The target is an EVE domain-containing protein from Pseudonocardia.

Target sequence: MTSGRWVWTSRPGAEAELGIGERSWCCSPATRAGDVGVVYRSRERKDVSHLVAVRSDADLTGDRPACLVRVVARFPEPLPLARMRADPVLQLWPALRACFVQRCSPVPDAVWARLCELLPIDALDDE

Starting nanobody, numbered sequentially along the chain: EVQLVESGGGLVQAGGSLRLSCVASGITVENRILAWYRQPPGNERDWVATITSRGTEYADSVKGRFTVSRDNAKNTLYLQMNSLEPEDTATYYCWDLRNAIWGQGTLVTVSS

Co-folded model of the target and the binder:
């Protein structure tokens, strides 16, 4: 059984939301506890920088869907957009092709597998 | 093929204990980000506990009662559950962050 995979787009100046810990984030209404994800930092950073785990199903009772997200780790070498655009698998990622405009977007299975190959998981021991 | 297989569930009286096991194949549990989740009957899946290379973390509802651990030689993740309450009744799932996969679950029923 496979969990959902997501990318969150973080806006400039939102670094406090990316500290290790658990927070409520706007999400897809399809988000479920046990889903996984990464963070793309937009504009000035332009990279995939953090690993996250979803701790609750999407709560649909508010103005926008929201779930509890645990920031698990920061990658010591974030994956730059330029490298993703050059990669034969990642260049096909719909969220990347849409310039990560949505707050939360799906990560297809092939893209997730490629991200796991390219990101240095050993540094998940930070903090 | 990556598989996680949970076992050790069953019927137990309130106040009792159980140890759940999750045997992994296709991955190595050592230094891996793994977790336990549970789904109470008719409810959504809840996070229970996570283990990383840095340590462990628990949901508030289980702190002090549950302990997650691993045995690298047996490639197995454990959940020790003590002082069980009827509210702990759920199907318990082992979870691997990197492959985003679940086991099939093991049912724990805590009777009052």
């Amino acid at each position: 059984m496979t969990s959902g995979r997501w990318v969150w787009t973080s806006r400039p100046g939102a670094e406090a939301e990316l500290g290790i810990g658990e927070r409520s984030w706007c999400c897809s209404p399809a988000t479920r506890a046990g889903d996984v994800g990464v963070v793309y930092r937009s504009r000035e950073r332009k990279d995939v920088s953090h690993l996250v785990a979803v701790r609750s199903d999407a709560d649909l009772t508010g103005d926008r869907p929201a779930c509890l997200v645990r920031v698990v780790a920061r990658f010591p070498e974030p994956l730059p957009l330029a490298r993703m655009r050059a990669d034969p698998v990642l260049q096909l990622w719909p969220a990347l092709r849409a310039c990560f405009v949505q707050r939360c977007s799906p990560v297809p299975d092939a893209v997730w597998a490629r991200l796991c190959e390219l990101l240095p998981i050993d540094a998940l021991d930070d903090e | 093929e990556v598989q996680l297989v949970e076992s050790g569930g069953g019927l137990v009286q309130a106040g009792g204990s159980l140890r759940l096991s999750c045997v992994a194949s296709g991955i190595t549990v050592e230094n891996r980000i793994l977790a336990w989740y549970r789904q109470p009957p008719g409810n959504e899946r809840d996070w229970v506990a996570t283990i990383t290379s840095r340590g462990t973390e628990y949901a508030d509802s289980v702190k002090g009662r549950f302990t997650v651990s691993r045995d690298n030689a047996k490639n197995t993740l454990y959940l020790q559950m003590n002082s069980l309450e009827p509210e702990d009744t759920a199907t318990y799932y082992c979870w691997d962050l990197r492959n985003a996969i679940w086991g099939q679950g093991t049912l724990v029923t805590v009777s009052s």

All structures and binding outcomes here come from computation, not measurement.

Q: What does L34T do in the nanobody's CDR1?

A: It is predicted to be beneficial, and the variant becomes the template. Neither leucine nor the smaller, polar threonine keeps steady contact with the target here. Elsewhere, binder R32 now rests against target D122, and binder L97 against target V36, so the effect may be indirect, through how the loops settle.

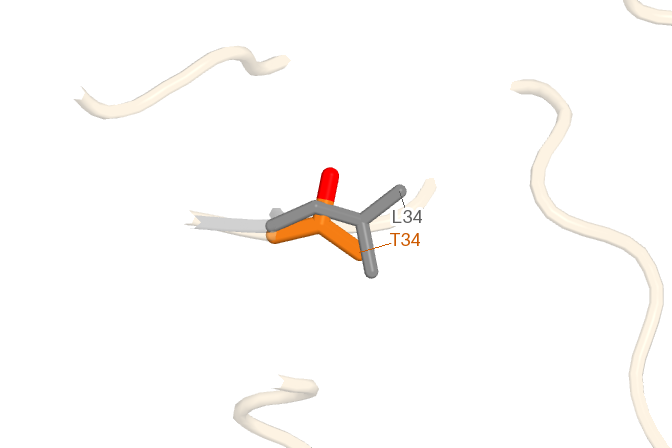
L34T, with the old side chain gray and the new one orange; target residues, blue in these close-ups, are too distant to appear here. Dashes in these pictures mark polar contacts in a single prediction; the description keeps to bonds found in a majority of the models.

Q: What about N31E and R32P in CDR1, with R98K in CDR3?

A: Predicted binding is much weaker, with no reliable placement on the target, so the template stays. Binder R32 and R98 both form salt bridges with target D122, which binder N31 grazes. Proline removes a positive charge, lysine shortens another, and glutamate brings a negative one near the aspartate. Any of these could contribute.

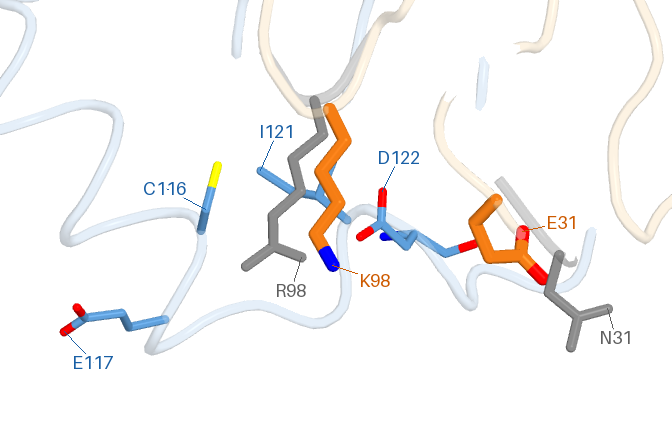
R98K and N31E laid onto the template's pose, with target C116, E117, I121 and D122.

Q: How does E57D in CDR2 fare alongside R98F and I101L in CDR3?

A: The set is computed to be strongly unfavorable and is dropped. No dependable complex emerges. In the template, binder E57 pairs with target R55 and R70, which a shorter aspartate may struggle to reach. Phenylalanine cannot replace the salt bridge from binder R98 to target D122. Binder I101 only brushes the target's N-terminus.

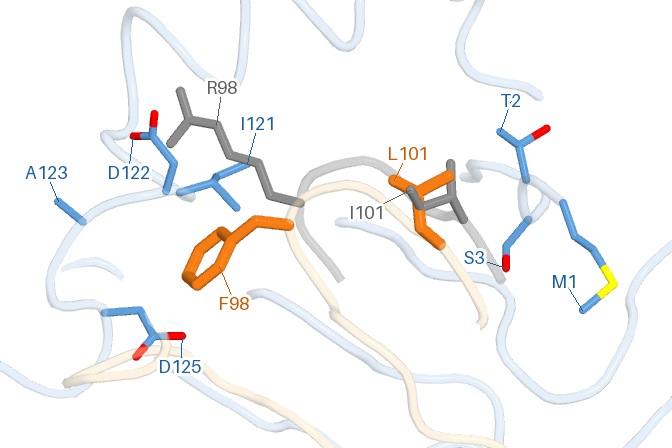
R98F and I101L with target M1, T2, S3 and D122.

Q: And I33F, S53I and R98Y, one in each CDR?

A: These are predicted to be highly deleterious, leaving the binding mode uncertain and the template unchanged. Tyrosine removes the positive charge facing target D122. Binder I33 lightly touches target L51, V72 and I121, where a ring might not fit, while S53I puts a greasy branch near target L124 and the charged D125.

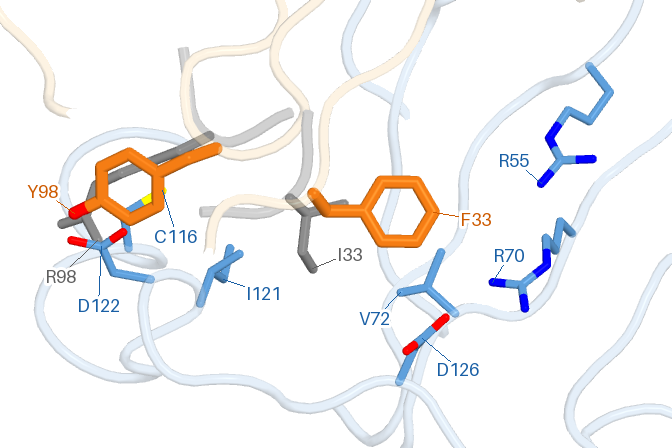
R98Y and I33F with target V72, C116, I121 and D122.

Q: What happens with N31V and R32K in CDR1, plus R54I in CDR2?

A: Predicted binding falls sharply, no pose can be trusted, and the variant is set aside. Binder R54 lies against target D125, so isoleucine takes a positive charge away from an acidic loop. Near target D122, valine loses the polar group of binder N31, and lysine keeps the charge of binder R32 but offers different hydrogen-bonding geometry.

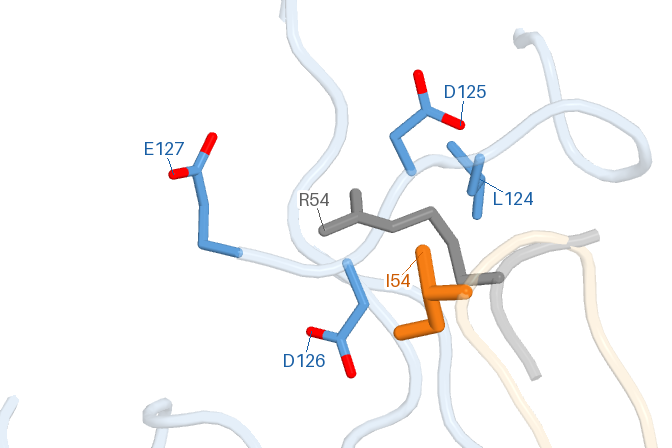
R54I laid onto the template's pose, with target L124, D125, D126 and E127.

Q: What is the effect of T50I in CDR2 with L97A and R98Y in CDR3?

A: The combination is computed to be very unfavorable, without a credible docking, and is not kept. Binder L97 covers the hydrophobic target residues V36 and L51, which alanine would probably leave exposed. The salt bridge from binder R98 also goes, and T50I removes a hydroxyl at the edge of target R55.

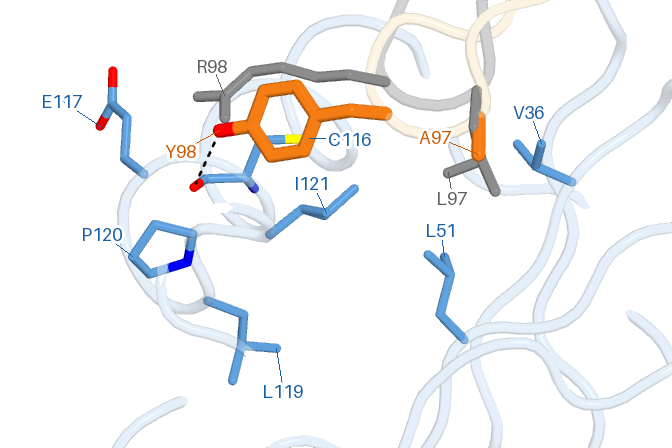
R98Y and L97A with target V36, L51, C116 and I121.

Q: How do L97E and N99T work together in CDR3?

A: They are predicted to be strongly deleterious, with no convincing complex, and the template stands. Glutamate would put a charge against target V36 and L51, a likely costly place to shed its water. Binder N99 bonds to target R5 through its backbone, which threonine retains, so position 97 is the likelier cause, though it is not isolated.

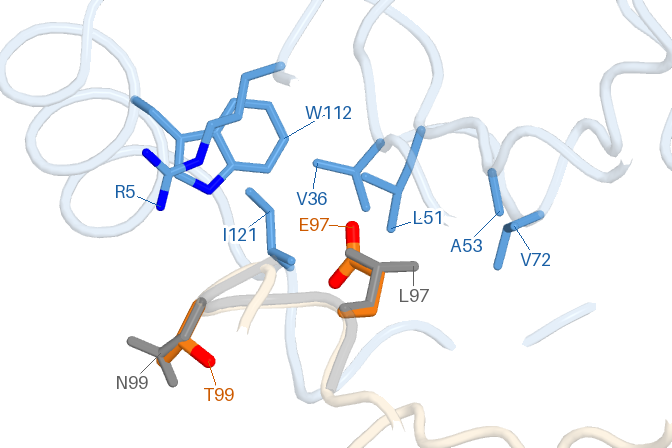
L97E and N99T laid onto the template's pose, with target R5, V36, L51 and W112.

Q: What about N31R in CDR1 with L97I in CDR3?

A: Predicted binding is weaker, so neither is adopted. The contacts do not explain this. Binder I97 keeps target V36 and L51 and adds I121, while binder R31 skims target D122 and D125. Binder I33, T50 and S53 even gain contacts with target V72, R55 and D125, respectively. A longer contact list need not mean a better fit.

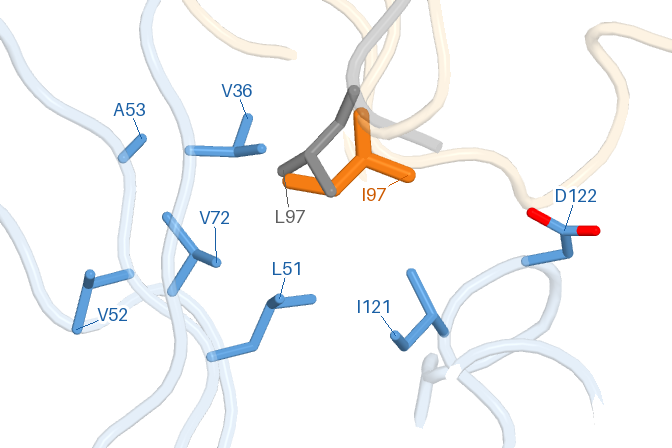
L97I with target V36, L51, V52 and I121.

Q: What do I33F in CDR1 and A100Y in CDR3 do?

A: The pair is computed to be highly unfavorable and is discarded, with its position on the target unresolved. Binder A100 nestles against target S3, R5 and V36, making a backbone-to-backbone hydrogen bond with S3. Tyrosine may pry those backbones apart, although the added bulk at binder position 33 could also be responsible.

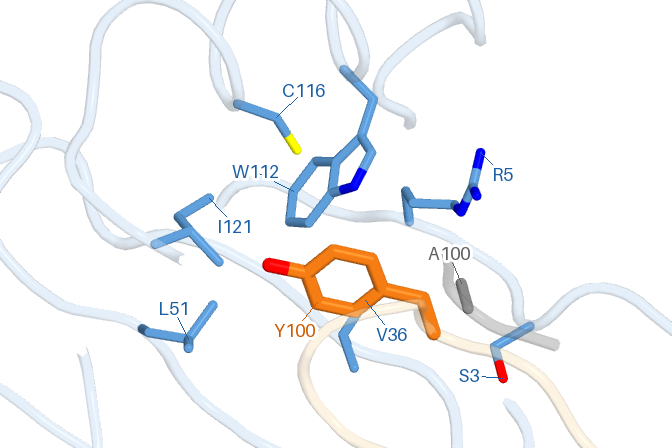
A100Y with target S3, R5, V36 and W112.

Q: How does R32Y in CDR1 fare with S53T in CDR2?

A: Much weaker binding is predicted, and no reliable pose is found, so the template is retained. Tyrosine cannot reproduce the salt bridge from binder R32 to target D122. Threonine adds only a methyl group near target L124 and D125, but its share of the loss is unknown.

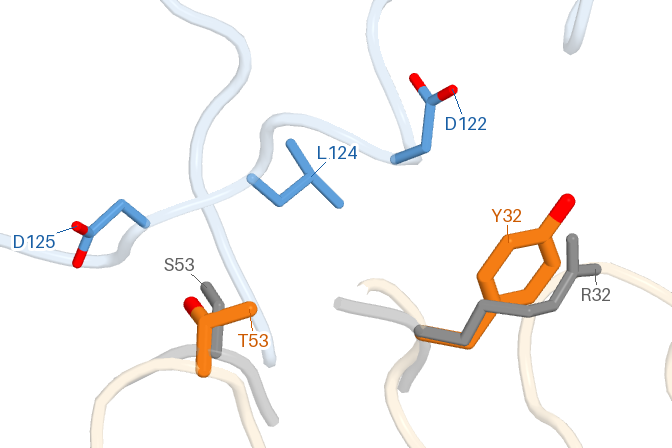
S53T and R32Y with target D122, L124 and D125.

Q: What happens with T52D in CDR2 and L97F in CDR3?

A: The pair is predicted to be strongly beneficial and becomes the new template. Binder F97 keeps leucine's contacts with target V36 and L51 and extends to V52, W112 and I121. The ring plausibly fills this hydrophobic pocket between strands and helix more completely. Binder D52 just reaches target L124, whereas threonine had no steady contact.

Binder S53 and E44 gain hydrogen bonds to the backbones of target L124 and D57, respectively, while binder R32 and R98 lose close packing against target D122. The ring is the more obvious explanation for the gain, but the mutations are not tested separately.

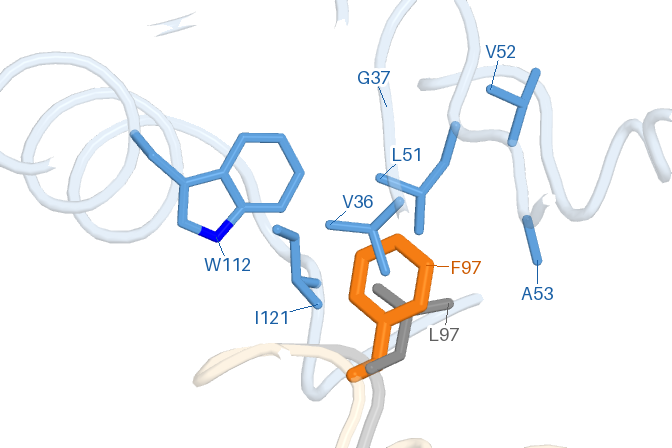
L97F with target V36, L51, V52, W112 and I121.

Q: What if D52T and F97L are combined with E57D?

A: Predicted binding is far weaker, with no trustworthy complex, so D52, E57 and F97 stay in the binder. The reversions give up the ring's wider reach, but alone they would simply restore the previous template, which did dock. That implicates E57D, perhaps because aspartate is too short to bridge target R55 and R70.

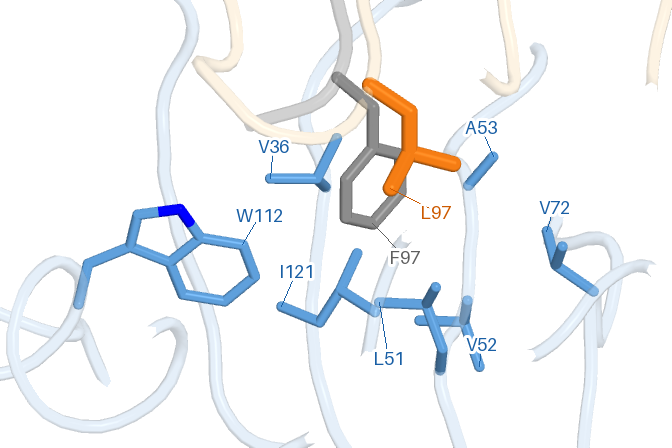
F97L with target V36, L51, V52, W112 and I121.

Q: What about N31D in CDR1 with R54Y in CDR2?

A: This is computed to be very unfavorable, gives no clear binding mode and is rejected. Binder R54 hydrogen-bonds to the backbone of target V72 and lies along target L124, D125 and D126. Tyrosine removes its charge, while aspartate adds a negative one near target D122. Both probably suit this acidic loop poorly.

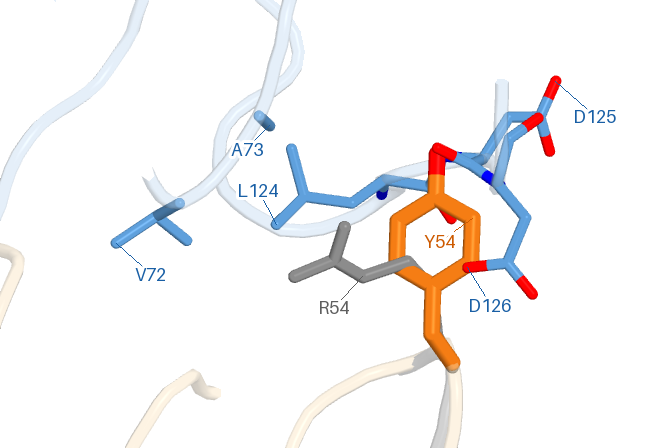
R54Y laid onto the template's pose, with target V72, L124, D125 and D126.

Q: How do N31R and T34L in CDR1 fare with N99M in CDR3?

A: Predicted binding is stronger, and this variant takes over as the template. Binder R31 hydrogen-bonds to the backbone of target D122, which asparagine only grazed. Binder M99 preserves the backbone bond to target R5, binder L34 has no steady contact, and binder A100 loses a hydrogen bond to target S3 while keeping the backbone pairing. This variant alone cannot assign the credit.

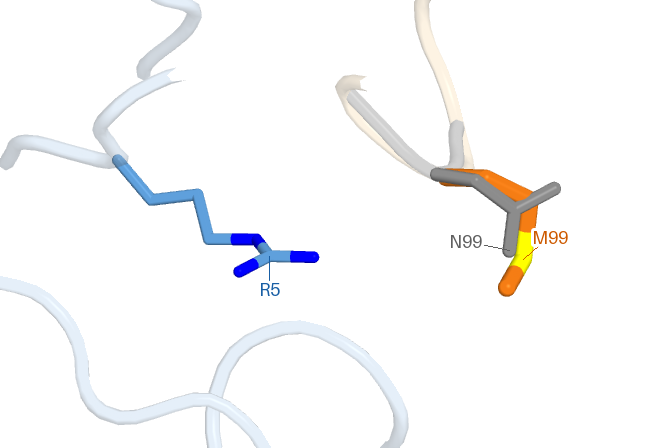
N99M beside target R5.

Q: What do R98Y and A100P do in CDR3?

A: They are predicted to be severely deleterious, with no dependable pose, and are not carried forward. Binder R98 bonds to target W112 through its backbone, hydrogen-bonds to the backbone of target C116 and pairs with target D122. Tyrosine gives up the charge, and proline lacks the amide hydrogen that binder A100 may need for pairing with target S3.

Q: And S53K and R54L in CDR2, with A100F in CDR3?

Correction of order aside, the variant with S53K, R54L and A100F is the earlier of these two, and both are compared with the same template.

A: Predicted binding is far weaker, the complex is uncertain, and the template stays. Lysine and leucine replace the binder residues that hydrogen-bond to the backbones of target L124 and V72. Phenylalanine may also crowd the backbone pairing with target S3, as suspected for tyrosine.

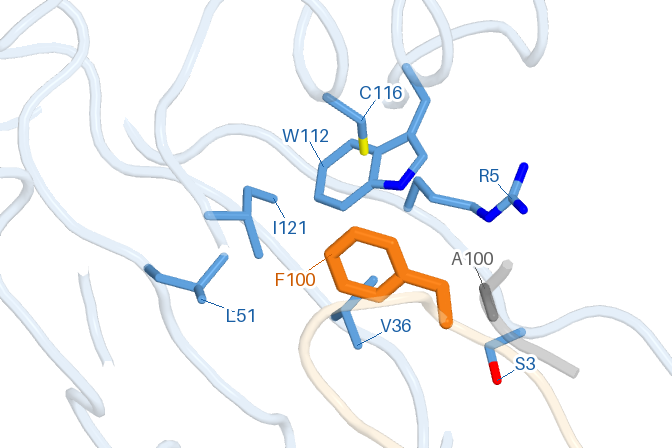
A100F with target S3, R5, V36 and W112.



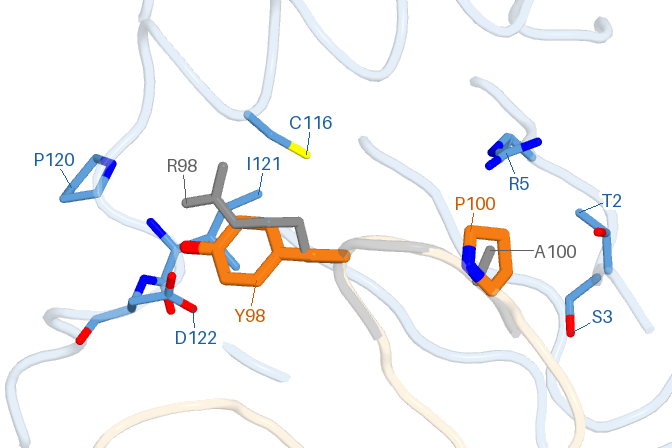
R98Y and A100P laid onto the template's pose, with target S3, R5, C116 and D122.

Q: What does R31N do by itself in CDR1?

A: It is predicted to be neutral, so the template keeps R31. Asparagine loses the hydrogen bond to the backbone of target D122, but binder R32 gains a salt bridge with that residue, which may compensate. R31 therefore seems not to explain the gain it arrived with, which points toward N99M or T34L.

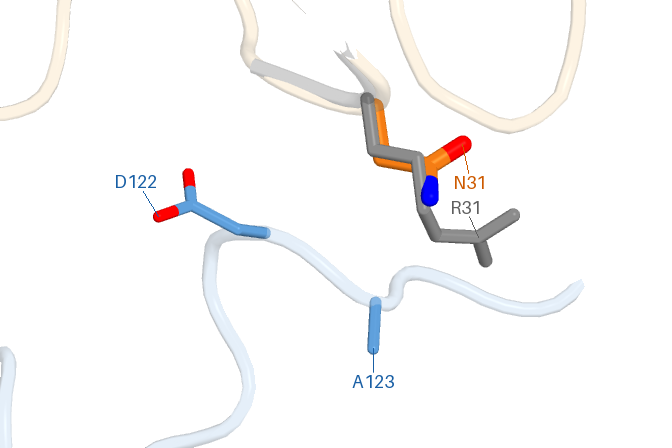
R31N with target D122 and A123.

Q: What if R31N comes with L34T in CDR1 and M99A in CDR3?

A: The combination is computed to be favorable and becomes the template. Binder R32 again pairs with target D122 as position 31 loosens its hold, and binder T34 has no steady contact. Binder A99 only brushes target R5, losing the backbone bond, and binder A100 loses its packing against target S3.

The contacts do not account for the gain. However, this variant differs from the first F97 template only by N99A, so alanine appears to suit position 99 better than asparagine.

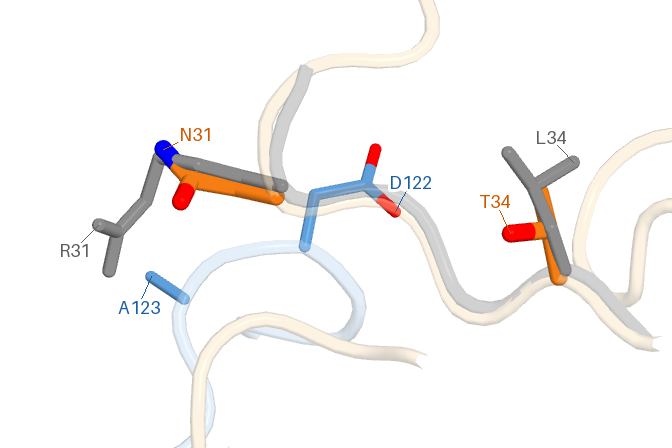
R31N and L34T with target D122 and A123.

Q: What is the effect of R54K in CDR2?

A: Predicted binding is weaker, and arginine stays. Lysine still lies against target L124 and D125, but loses target D126 and the hydrogen bond to the backbone of target V72. Binder R32, S53 and W102 also lose polar links to target D122, L124 and S3, respectively. Since the charge is unchanged, arginine's reach and broad hydrogen-bonding head probably matter.

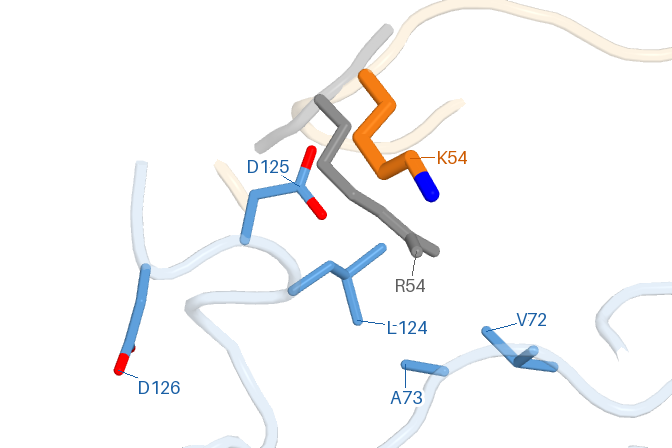
R54K with target V72, L124, D125 and D126.

The best design overall carries L34T, T52D, L97F and N99A. Its modelled interface is confident, and its predicted binding is much stronger than that of the starting nanobody.

Final sequence: EVQLVESGGGLVQAGGSLRLSCVASGITVENRITAWYRQPPGNERDWVATIDSRGTEYADSVKGRFTVSRDNAKNTLYLQMNSLEPEDTATYYCWDFRAAIWGQGTLVTVSS

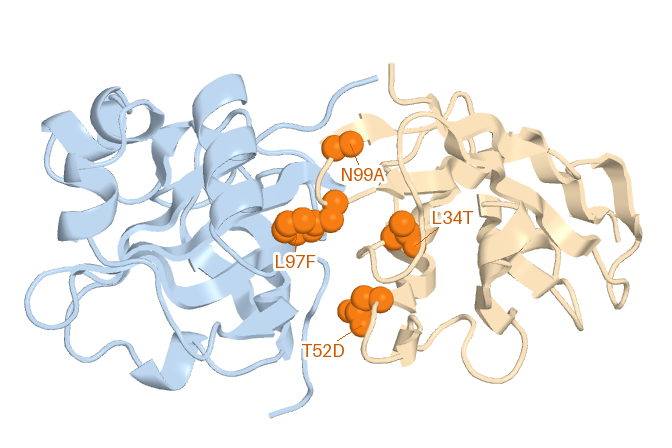
The final complex, with the target pale blue, the binder pale orange and side chains that differ from the start as orange spheres.

The predictions favor an aromatic ring at binder position 97, filling the pocket formed by target V36, L51, V52, A53, W112 and I121. Around it, they favor arginines at binder positions 32, 54 and 98, facing the target's acidic loop from D122 to D126, and a full-length glutamate at 57 for target R55 and R70. Of those arginines, only R54 is tested alone.

Small residues suit the rest of the mutated interface: serine at 53 for the backbone of target L124, alanine at 99 and alanine at 100 beside target S3. Threonine at 34 seems to help indirectly, while 31 accepts asparagine or arginine. Binder Y37, W47, W95 and W102 supply further aromatic contacts around target M1, A33, G34, V36 and R55, but are never varied.

The predictions argue against shortening E57 or swapping R54 for lysine. With less certainty, because these mutations come in groups, they also disfavor a small or charged residue at 97, bulk or proline at 100, and stripping positive charge from the side that faces the acidic loop.